The target is a bacterial zinc ribbon domain-containing protein.

Target sequence: MVPAGSEPAVRAGRRTAPADDAEGPQPGWLARLAHVPPRVDAVRWWLRVALLAGFGLWGLWLISMDFRDGSIAQSFVHGPLLVFHEAGHVVFMLFGEWMTIAGGTLGQLLMPAILGGALLLKNRDPFGAAIGLWLLGVSLLDVAPYVYDALVPQLTLLGGHTGEDGPHDWIYLLGSMGLLKKAQGLGNLVHKLGALVVLVALAWGAWLLKRQHARIDDKVLFEE

Starting minibinder: DDEERSDELLSRFLAFFFASGFVGGDYRRRAADGTAPETPEAPPRRAALAGAALLAYFIREFLR

Predicted structure:
């Protein structure tokens, strides 16, 4: 037997590469947020760069809109967020009137949070979770004009009314909390929070792609 | 593997997201020409049911 031939046992060393498999102890939260596979496919990496670049430009454009005039409602992003908003009203109607009305905002916020959570915790894909966080931030940007509009209702709602002559979620919610007079300040806060969340998501995604770039190695597929 | 499942889940969500945005864009055009109001609230019942189904689908994927 040649000493180098002592591994007729097929590539057994490769089957014992452990750390990237999550077969060991559960990692802490910082390790989950920073997780990088040991091998990164180059084509997949470049596709994710393109995705992040596209969402980066789109997110910056959405942040730059004057949210107070409702212009984000004319954007492409509003359609799917409206779908989740209305789903939230339906889901939360079991929990009383206040929760039914709050459920619209909760629905459009929960959807990206659930996606991001699943990608982070179930799929161990923090980059995918960063895209979910981006969507959460954009959802906040979409909520902000509604909150702002509650004090001096000017947005035309479905059915052809404003909040002065028909239902308005945030007039009800802020009124019930004694916060209606602060609606415009709260709307500004929600906008700033949405912008911050978008920027954090982009920075997190970019940092992850930088870490993944160092692990692009075509030779790993043909090891041994 | 986890990477393929992750790409599949994200891709399915983005496909639904952009398809819903296309429908929402049509709704916006109708609002602009006066057939429906410009509002971020109260879409048709059909959209609410579709959204609830999507929410349930992604909750199920999270719990799986």
């Amino acid at each position: 037997m040649v000493p180098a031939g002592s591994e007729p046992a097929v590539r057994a060393g490769r089957r014992t590469a452990p750390a990237d498999d999550a077969e060991g102890p559960q990692p802490g939260w910082l390790a989950r947020l920073a997780h990088v596979p040991p091998r990164v496919d180059a084509v997949r990496w470049w596709l994710r760069v393109a995705l992040l670049a596209g969402f980066g430009l789109w997110g910056l454009w959405l942040i730059s809109m004057d949210f107070r005039d409702g212009s984000i409602a004319q954007s492409f992003v509003h359609g799917p967020l409206l779908v989740f908003h209305e789903a939230g009203h339906v889901v939360f109607m079991l929990f009383g009137e206040w929760m039914t009305i709050a459920g619209g905002t909760l629905g459009q916020l929960l959807m990206p949070a659930i996606l991001g959570g699943a990608l982070l915790l179930k799929n161990r894909d923090p980059f995918g979770a960063a895209i979910g966080l981006w969507l959460l931030g954009v959802s906040l940007l979409d909520v902000a004009p509604y909150v702002y509009d509650a004090l001096v209702p000017q947005l035309t709602l479905l059915g052809g009314h404003t909040g002065e002559d028909g239902p308005h979620d945030w007039i009800y919610l802020l009124g019930s909390m004694g916060l209606l007079k602060k609606a415009q300040g709260l709307g500004n806060l929600v906008h700033k929070l949405g912008a911050l969340v978008v920027l954090v998501a982009l920075a997190w995604g970019a940092w992850l792609l930088k870490r993944q770039h160092a692990r692009i190695d075509d030779k790993v597929l043909f090891e041994e | 593997d986890d990477e393929e499942r992750s790409d599949e889940l994200l891709s399915r969500f983005l496909a639904f997201f952009f398809a819903s945005g296309f429908v929402g864009g049509d709704y916006r055009r109708r609002a602009a020409d006066g057939t429906a109001p410009e509002t971020p609230e109260a879409p048709p019942r059909r959209a609410a049911l579709a959204g609830a189904a999507l929410l349930a689908y992604f909750i199920r994927e999270f719990l799986r």

All structures here are modeled, and every effect on binding is a prediction that has not been tested experimentally.

## Variant 1

Glu41Asn with Arg64Trp scores about level with the starting design, which remains the template. In the binder's second helix, Glu41 only grazes target Leu158, and Asn41 has no steady partner. At the binder's C-terminus, residue 64 hydrogen bonds to target Lys122 through its backbone, so tryptophan can keep the bond.

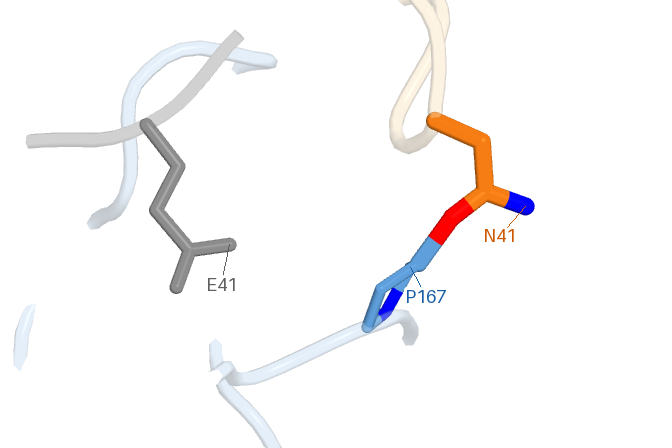
Glu41Asn near target Pro167, with the old binder laid onto the new pose, the old side chain gray, the new one orange and the target blue. Here and below, any dashes link polar atoms that lie close in one sampled model; a bond that most other predictions lack is treated as absent in the text.

## Variant 2

Pro44Leu with Phe58Met scores above the template. Pro44 has no lasting contact, whereas Leu44 packs against target Val83 and Glu86. Met58, also in helix 2, keeps the ring's contact with target Met111 and adds Leu115.

Leucine plausibly supplies extra nonpolar reach, and flexible methionine may fit its patch more closely, but their contributions cannot be separated. Both mutations are carried forward.

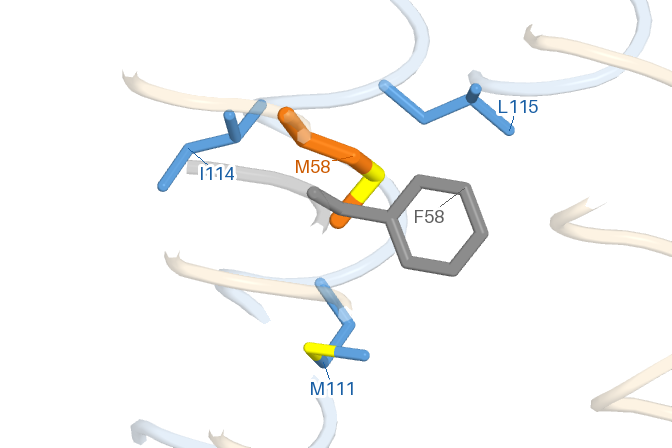
Phe58Met with target Met111, Ile114 and Leu115.

## Variant 3

Together, Gly21Tyr, Phe22Val and Leu44Trp score below the template. In helix 1, Tyr21 rests against target Phe76 and Pro80, which glycine only brushes, while Val22 loses a light contact with Phe76. Trp44 trades target Val83 and Glu86 for Leu82 and Leu158, and binder Phe17 leaves target Trp58. The added rings may displace useful packing while making their own.

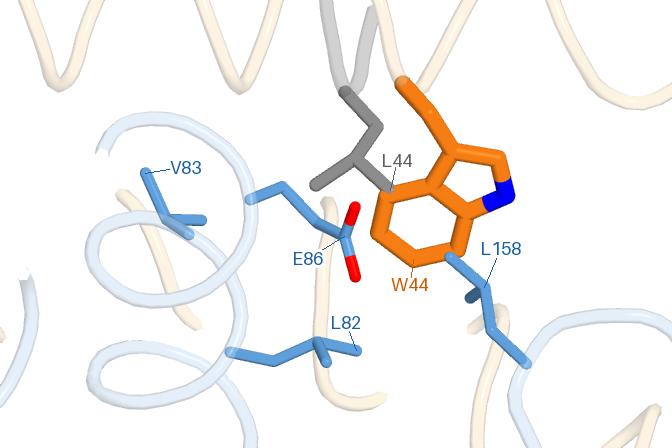
Leu44Trp with target Leu82, Val83, Glu86 and Leu158.

## Variant 4

The variant carrying Asp7Ser and Leu55Pro scores far below the template. It has no reliable modeled pose, so only the old contacts offer clues. Binder Asp7 forms salt bridges with target Arg44 and Arg48, and Leu55 sits against target Met111. Serine removes the charge, while proline inside helix 2 is likely to disrupt its backbone hydrogen bonding. Either could account for the drop.

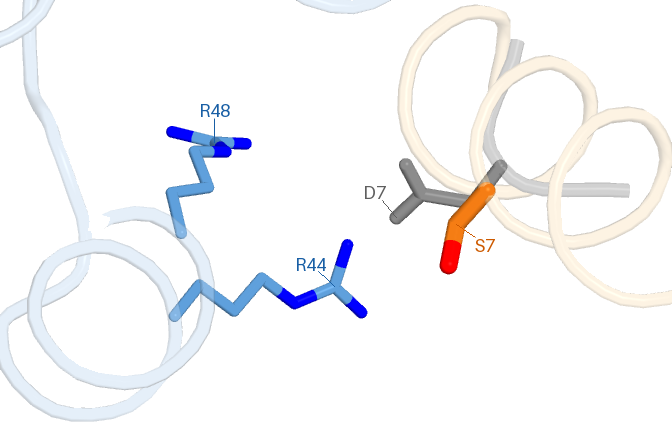
Asp7Ser with target Arg44 and Arg48.

## Variant 5

Pairing Ser6Asp with Phe62Gly puts the score far below the template's. Ser6, early in helix 1, fits against target Asn123 and Asp125 and hydrogen bonds to the latter. Asp6 hardly reaches either, perhaps because the two aspartates repel. Near the end of helix 2, Gly62 gives up the ring's packing on target Gly117, Ala118 and Leu121, and glycine also tends to weaken helices.

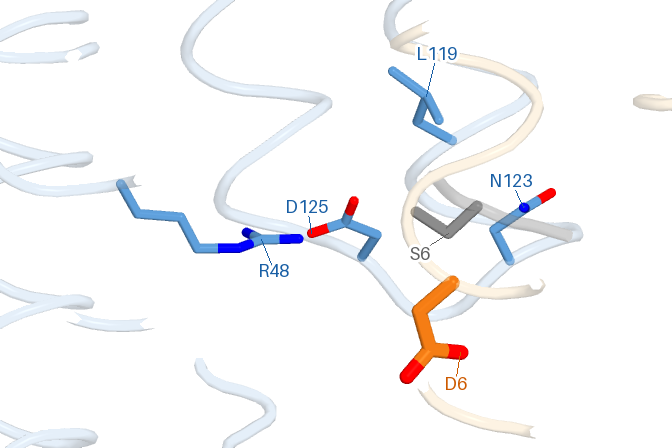
Ser6Asp with target Arg48, Leu119, Asn123 and Asp125.

## Variant 6

Asp2Gln, Phe13Asn and Ala31Met score about even with the template and are not kept. Binder Phe13 lies among target Phe84, Met111, Leu115 and Leu135, and the smaller, polar Asn13 retains only Met111 and Leu115.

Two marginal helix 1 positions become more involved: Gln2 hydrogen bonds to the backbone of target Asn123, and Met31 meets target Gly160. These gains may offset a loss at 13, so the tie does not show that the ring is dispensable.

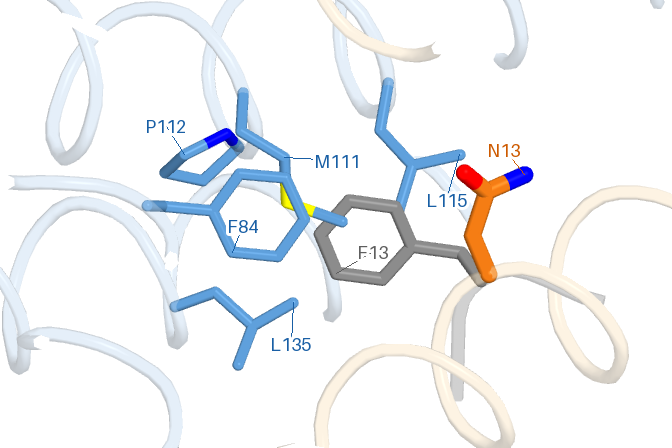
Phe13Asn with target Phe84, Met111, Leu115 and Leu135.

## Variant 7

With Asp7Glu and Leu10Phe, the design scores far below the template. Glu7 keeps the negative charge but loses the salt bridges to target Arg44 and Arg48. Phe10 stays on target Leu119 while exchanging Ile131 for Leu115, and binder Leu14 comes off target Phe55. Both mutations look conservative, but this stretch of helix 1 seems sensitive to side-chain length and shape.

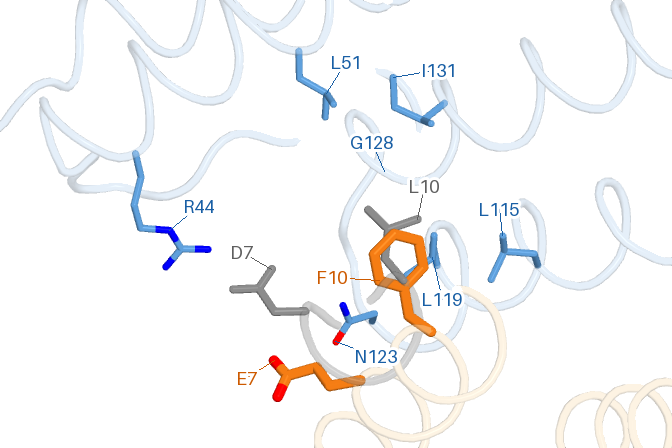
Leu10Phe and Asp7Glu with target Arg44, Leu115, Leu119 and Ile131.

## Variant 8

On its own, Phe62Leu scores above the template and is carried forward. Leucine remains against target Gly117 and Ala118 but no longer reaches Leu121. A nonpolar side chain that favors helices is a reasonable match for those small residues, although the contacts do not explain the gain.

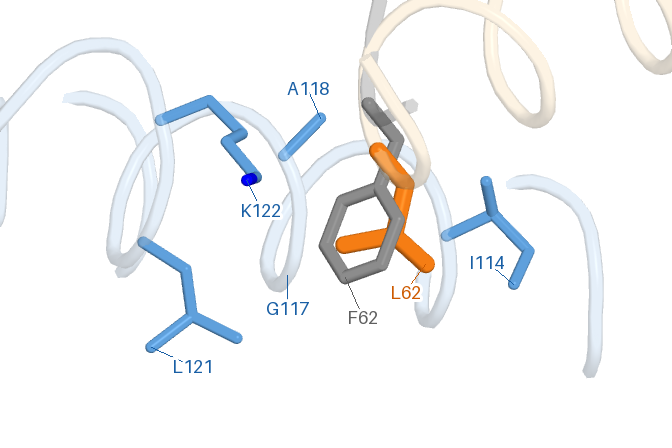
Phe62Leu with target Gly117, Ala118 and Leu121.

## Variant 9

Glu3Val plus Phe16His scores far below the template. Val3 touches target Pro37 but cannot replace the glutamate's salt bridge to Arg44. Further along helix 1, Phe16 covers target Val83 and Phe84, whereas the more polar His16 finds no stable contact. Binder Leu9, Leu10 and Phe13 also lose some packing, which suggests that the disturbance spreads along the helix.

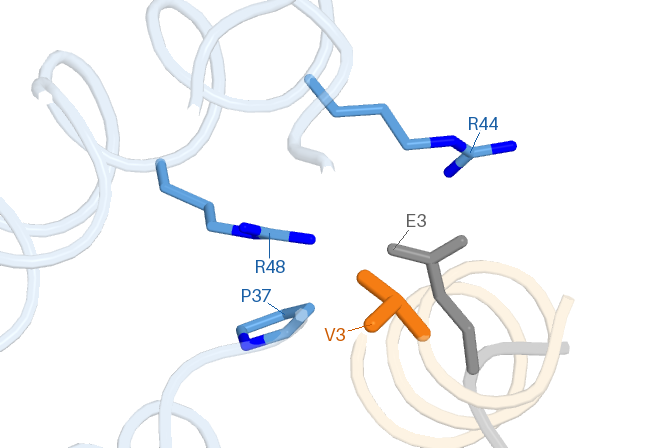
Glu3Val with target Pro37, Arg44 and Arg48.

## Variant 10

Combining Asp2Trp, Ala31Tyr and Glu38Leu gives a score far below the template's. Tyr31 keeps alanine's contact with target Leu158, hydrogen bonds to its backbone and adds Leu157. Trp2 and the loop residue Leu38 stay on the fringe, like the acids they replace.

Meanwhile, binder Leu44 loses target Glu86, and binder Leu62 loses target Gly117. Replacing peripheral charges with hydrophobic groups may be costly, but the contacts do not clearly explain so large a fall.

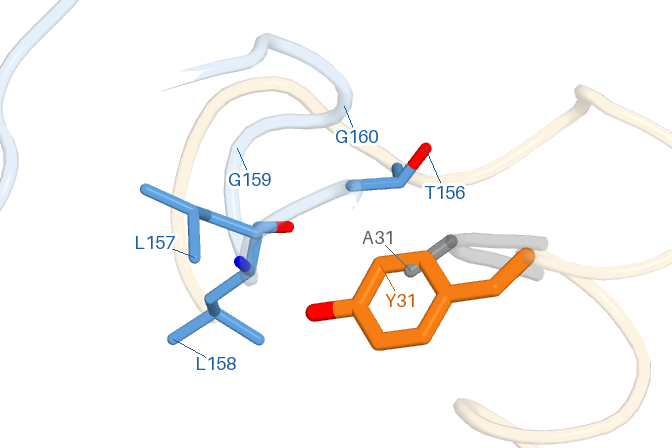
Ala31Tyr with target Thr156, Leu157, Leu158, Gly159 and Gly160.

## Variant 11

Asp2Ala and Arg64Asn together score below the template. Binder position 2 has only glancing contacts before and after. Asn64 preserves the backbone hydrogen bond to target Lys122 but lacks arginine's bond to Asn123. The shorter reach may matter, though a cost from removing Asp2 cannot be excluded.

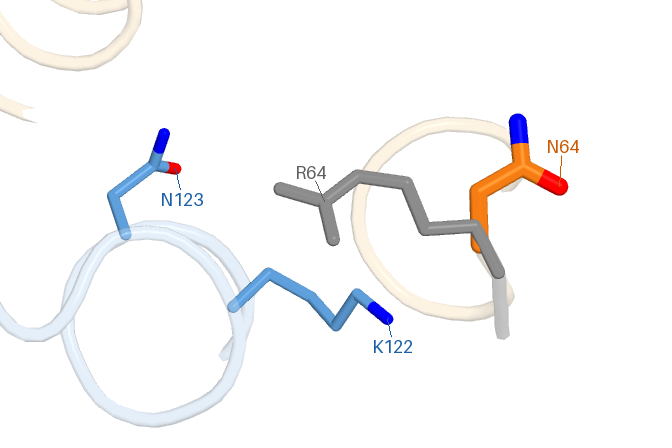
Arg64Asn with target Lys122 and Asn123.

## Variant 12

Asp2Arg, Arg28Tyr and Met58Leu leave the score essentially unchanged, so the template stays. Arg2 moves into closer contact with target Asn123 and Arg124, bringing like charges together. Tyr28 keeps target Ala73 and His78 but exchanges hydrogen bonds to the Gln74 and Ser75 backbones for one to the Thr156 backbone. Leu58 adds target Ile114, while binder Leu44 loses target Val83 and Glu86. The gains and losses may simply cancel.

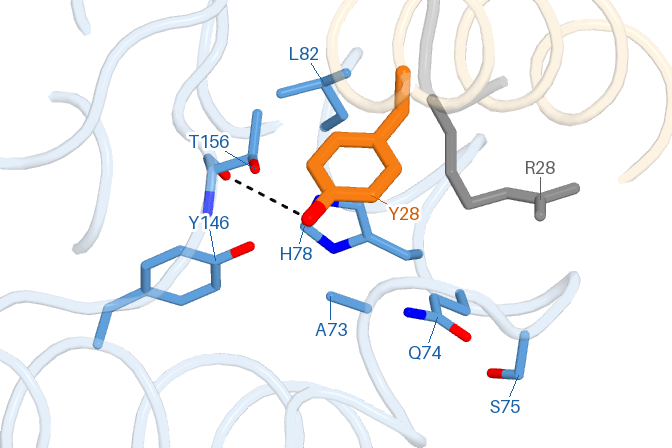
Arg28Tyr with target Ala73, Gln74, Ser75, His78 and Thr156.

## Variant 13

Gly24Val alone scores on a par with the template and is not kept. In helix 1, Gly24 skims target Gly79, Leu82 and Val83, and valine settles against Gly79. Binder Leu10, Ser20 and Tyr27 lose contacts elsewhere, possibly offsetting the closer local fit.

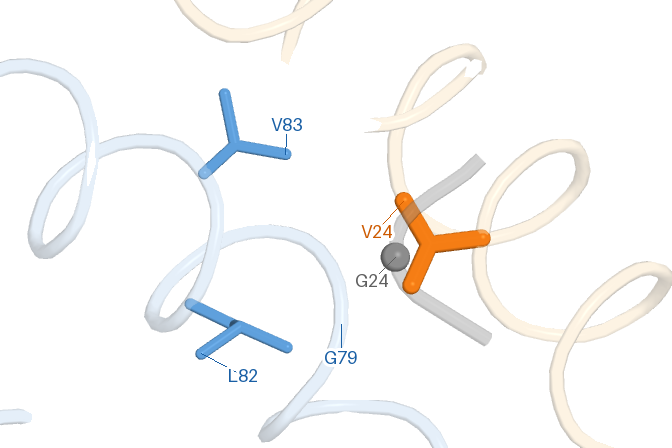
Gly24Val with target Gly79, Leu82 and Val83.

## Variant 14

Introducing Ala36Thr and Leu55Phe takes the score below the template's. In the binder's loop, Thr36 loses alanine's faint contact with target Leu158, Gly159 and Gly160. The new ring at 55 keeps target Met111 and Ile114 and adds Val91 and Leu110, but binder Ala48 leaves target Ala87. The extra bulk may shift helix 2, or the loop change may be responsible.

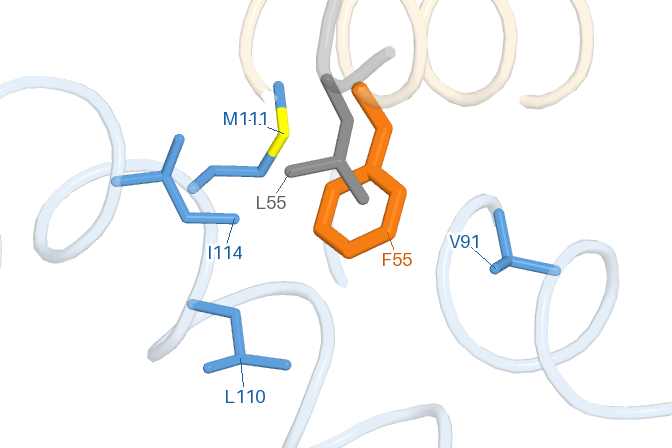
Leu55Phe with target Val91, Leu110, Met111 and Ile114.

## Variant 15

Gly24Val, Pro43Phe and Leu62Phe score far above the template, and all are kept. Val24 again sits on target Gly79, and Phe62 recovers target Leu121. Binder position 43 has no steady target contact with either side chain, but nearby Pro40 gains target Gly159 and Leu44 gains target Leu82.

Val24 alone is neutral, and Phe62 scores below leucine in the earlier comparison. That points to Pro43Phe or to an interplay among the mutations. Removing the proline may let the start of helix 2 settle differently, but no variant tests this alone.

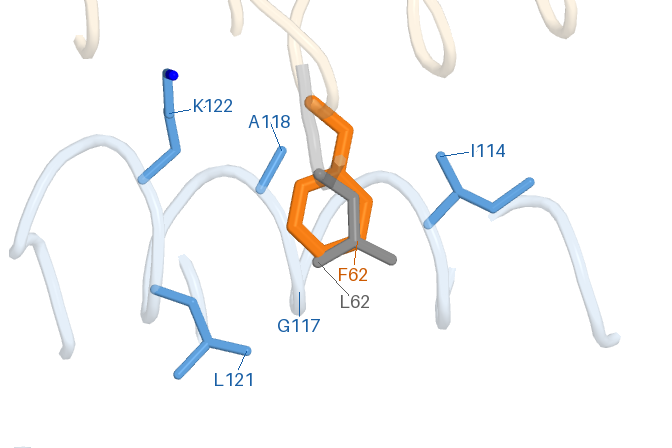
Leu62Phe with target Gly117, Ala118 and Leu121.

## The resulting design

Variant 15 is the best overall and scores far above the start, with a confidently predicted interface. It carries Gly24Val, Pro43Phe, Pro44Leu and Phe58Met, with position 62 back to phenylalanine.

Final sequence: DDEERSDELLSRFLAFFFASGFVVGDYRRRAADGTAPETPEAFLRRAALAGAALLAYMIREFLR

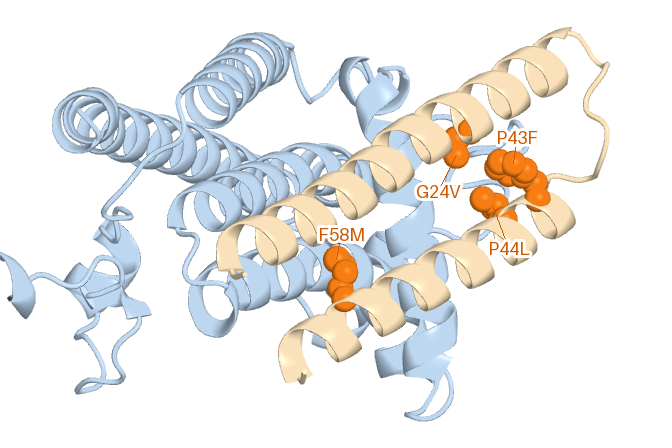
The final complex, with the target pale blue, the binder pale orange and the side chains that differ from the start as orange spheres.

## What this target wants

The predictions favor a hydrophobic face with polar anchors near the binder's termini. Binder Glu3 pairs with target Arg44, Asp7 with target Arg44 and Arg48, and Ser6 hydrogen bonds to target Asp125. At the other terminus, the backbone of Arg64 holds target Lys122.

Along helix 1, Leu9, Leu14 and the phenylalanines at 13, 16, 17, 18 and 22 cover nonpolar target residues including Phe55, Trp58, Phe76, Phe84 and Leu115. On helix 2, the favored combination has Phe43 and Leu44 in place of prolines, Leu55 and Met58 against target Met111, and a hydrophobic residue at 62 over target Gly117 and Ala118. Whether leucine or phenylalanine suits 62 may depend on the rest of the sequence.

The predictions disfavor variants that remove the acid at 3 or 7, lengthen Asp7, place an acid opposite target Asp125 or make position 16 polar. The same goes for proline at 55, glycine at 62, and aromatic replacements for the leucines at 10, 44 and 55. Each of these comes with other mutations, so treat them as likely liabilities whose individual costs remain unknown.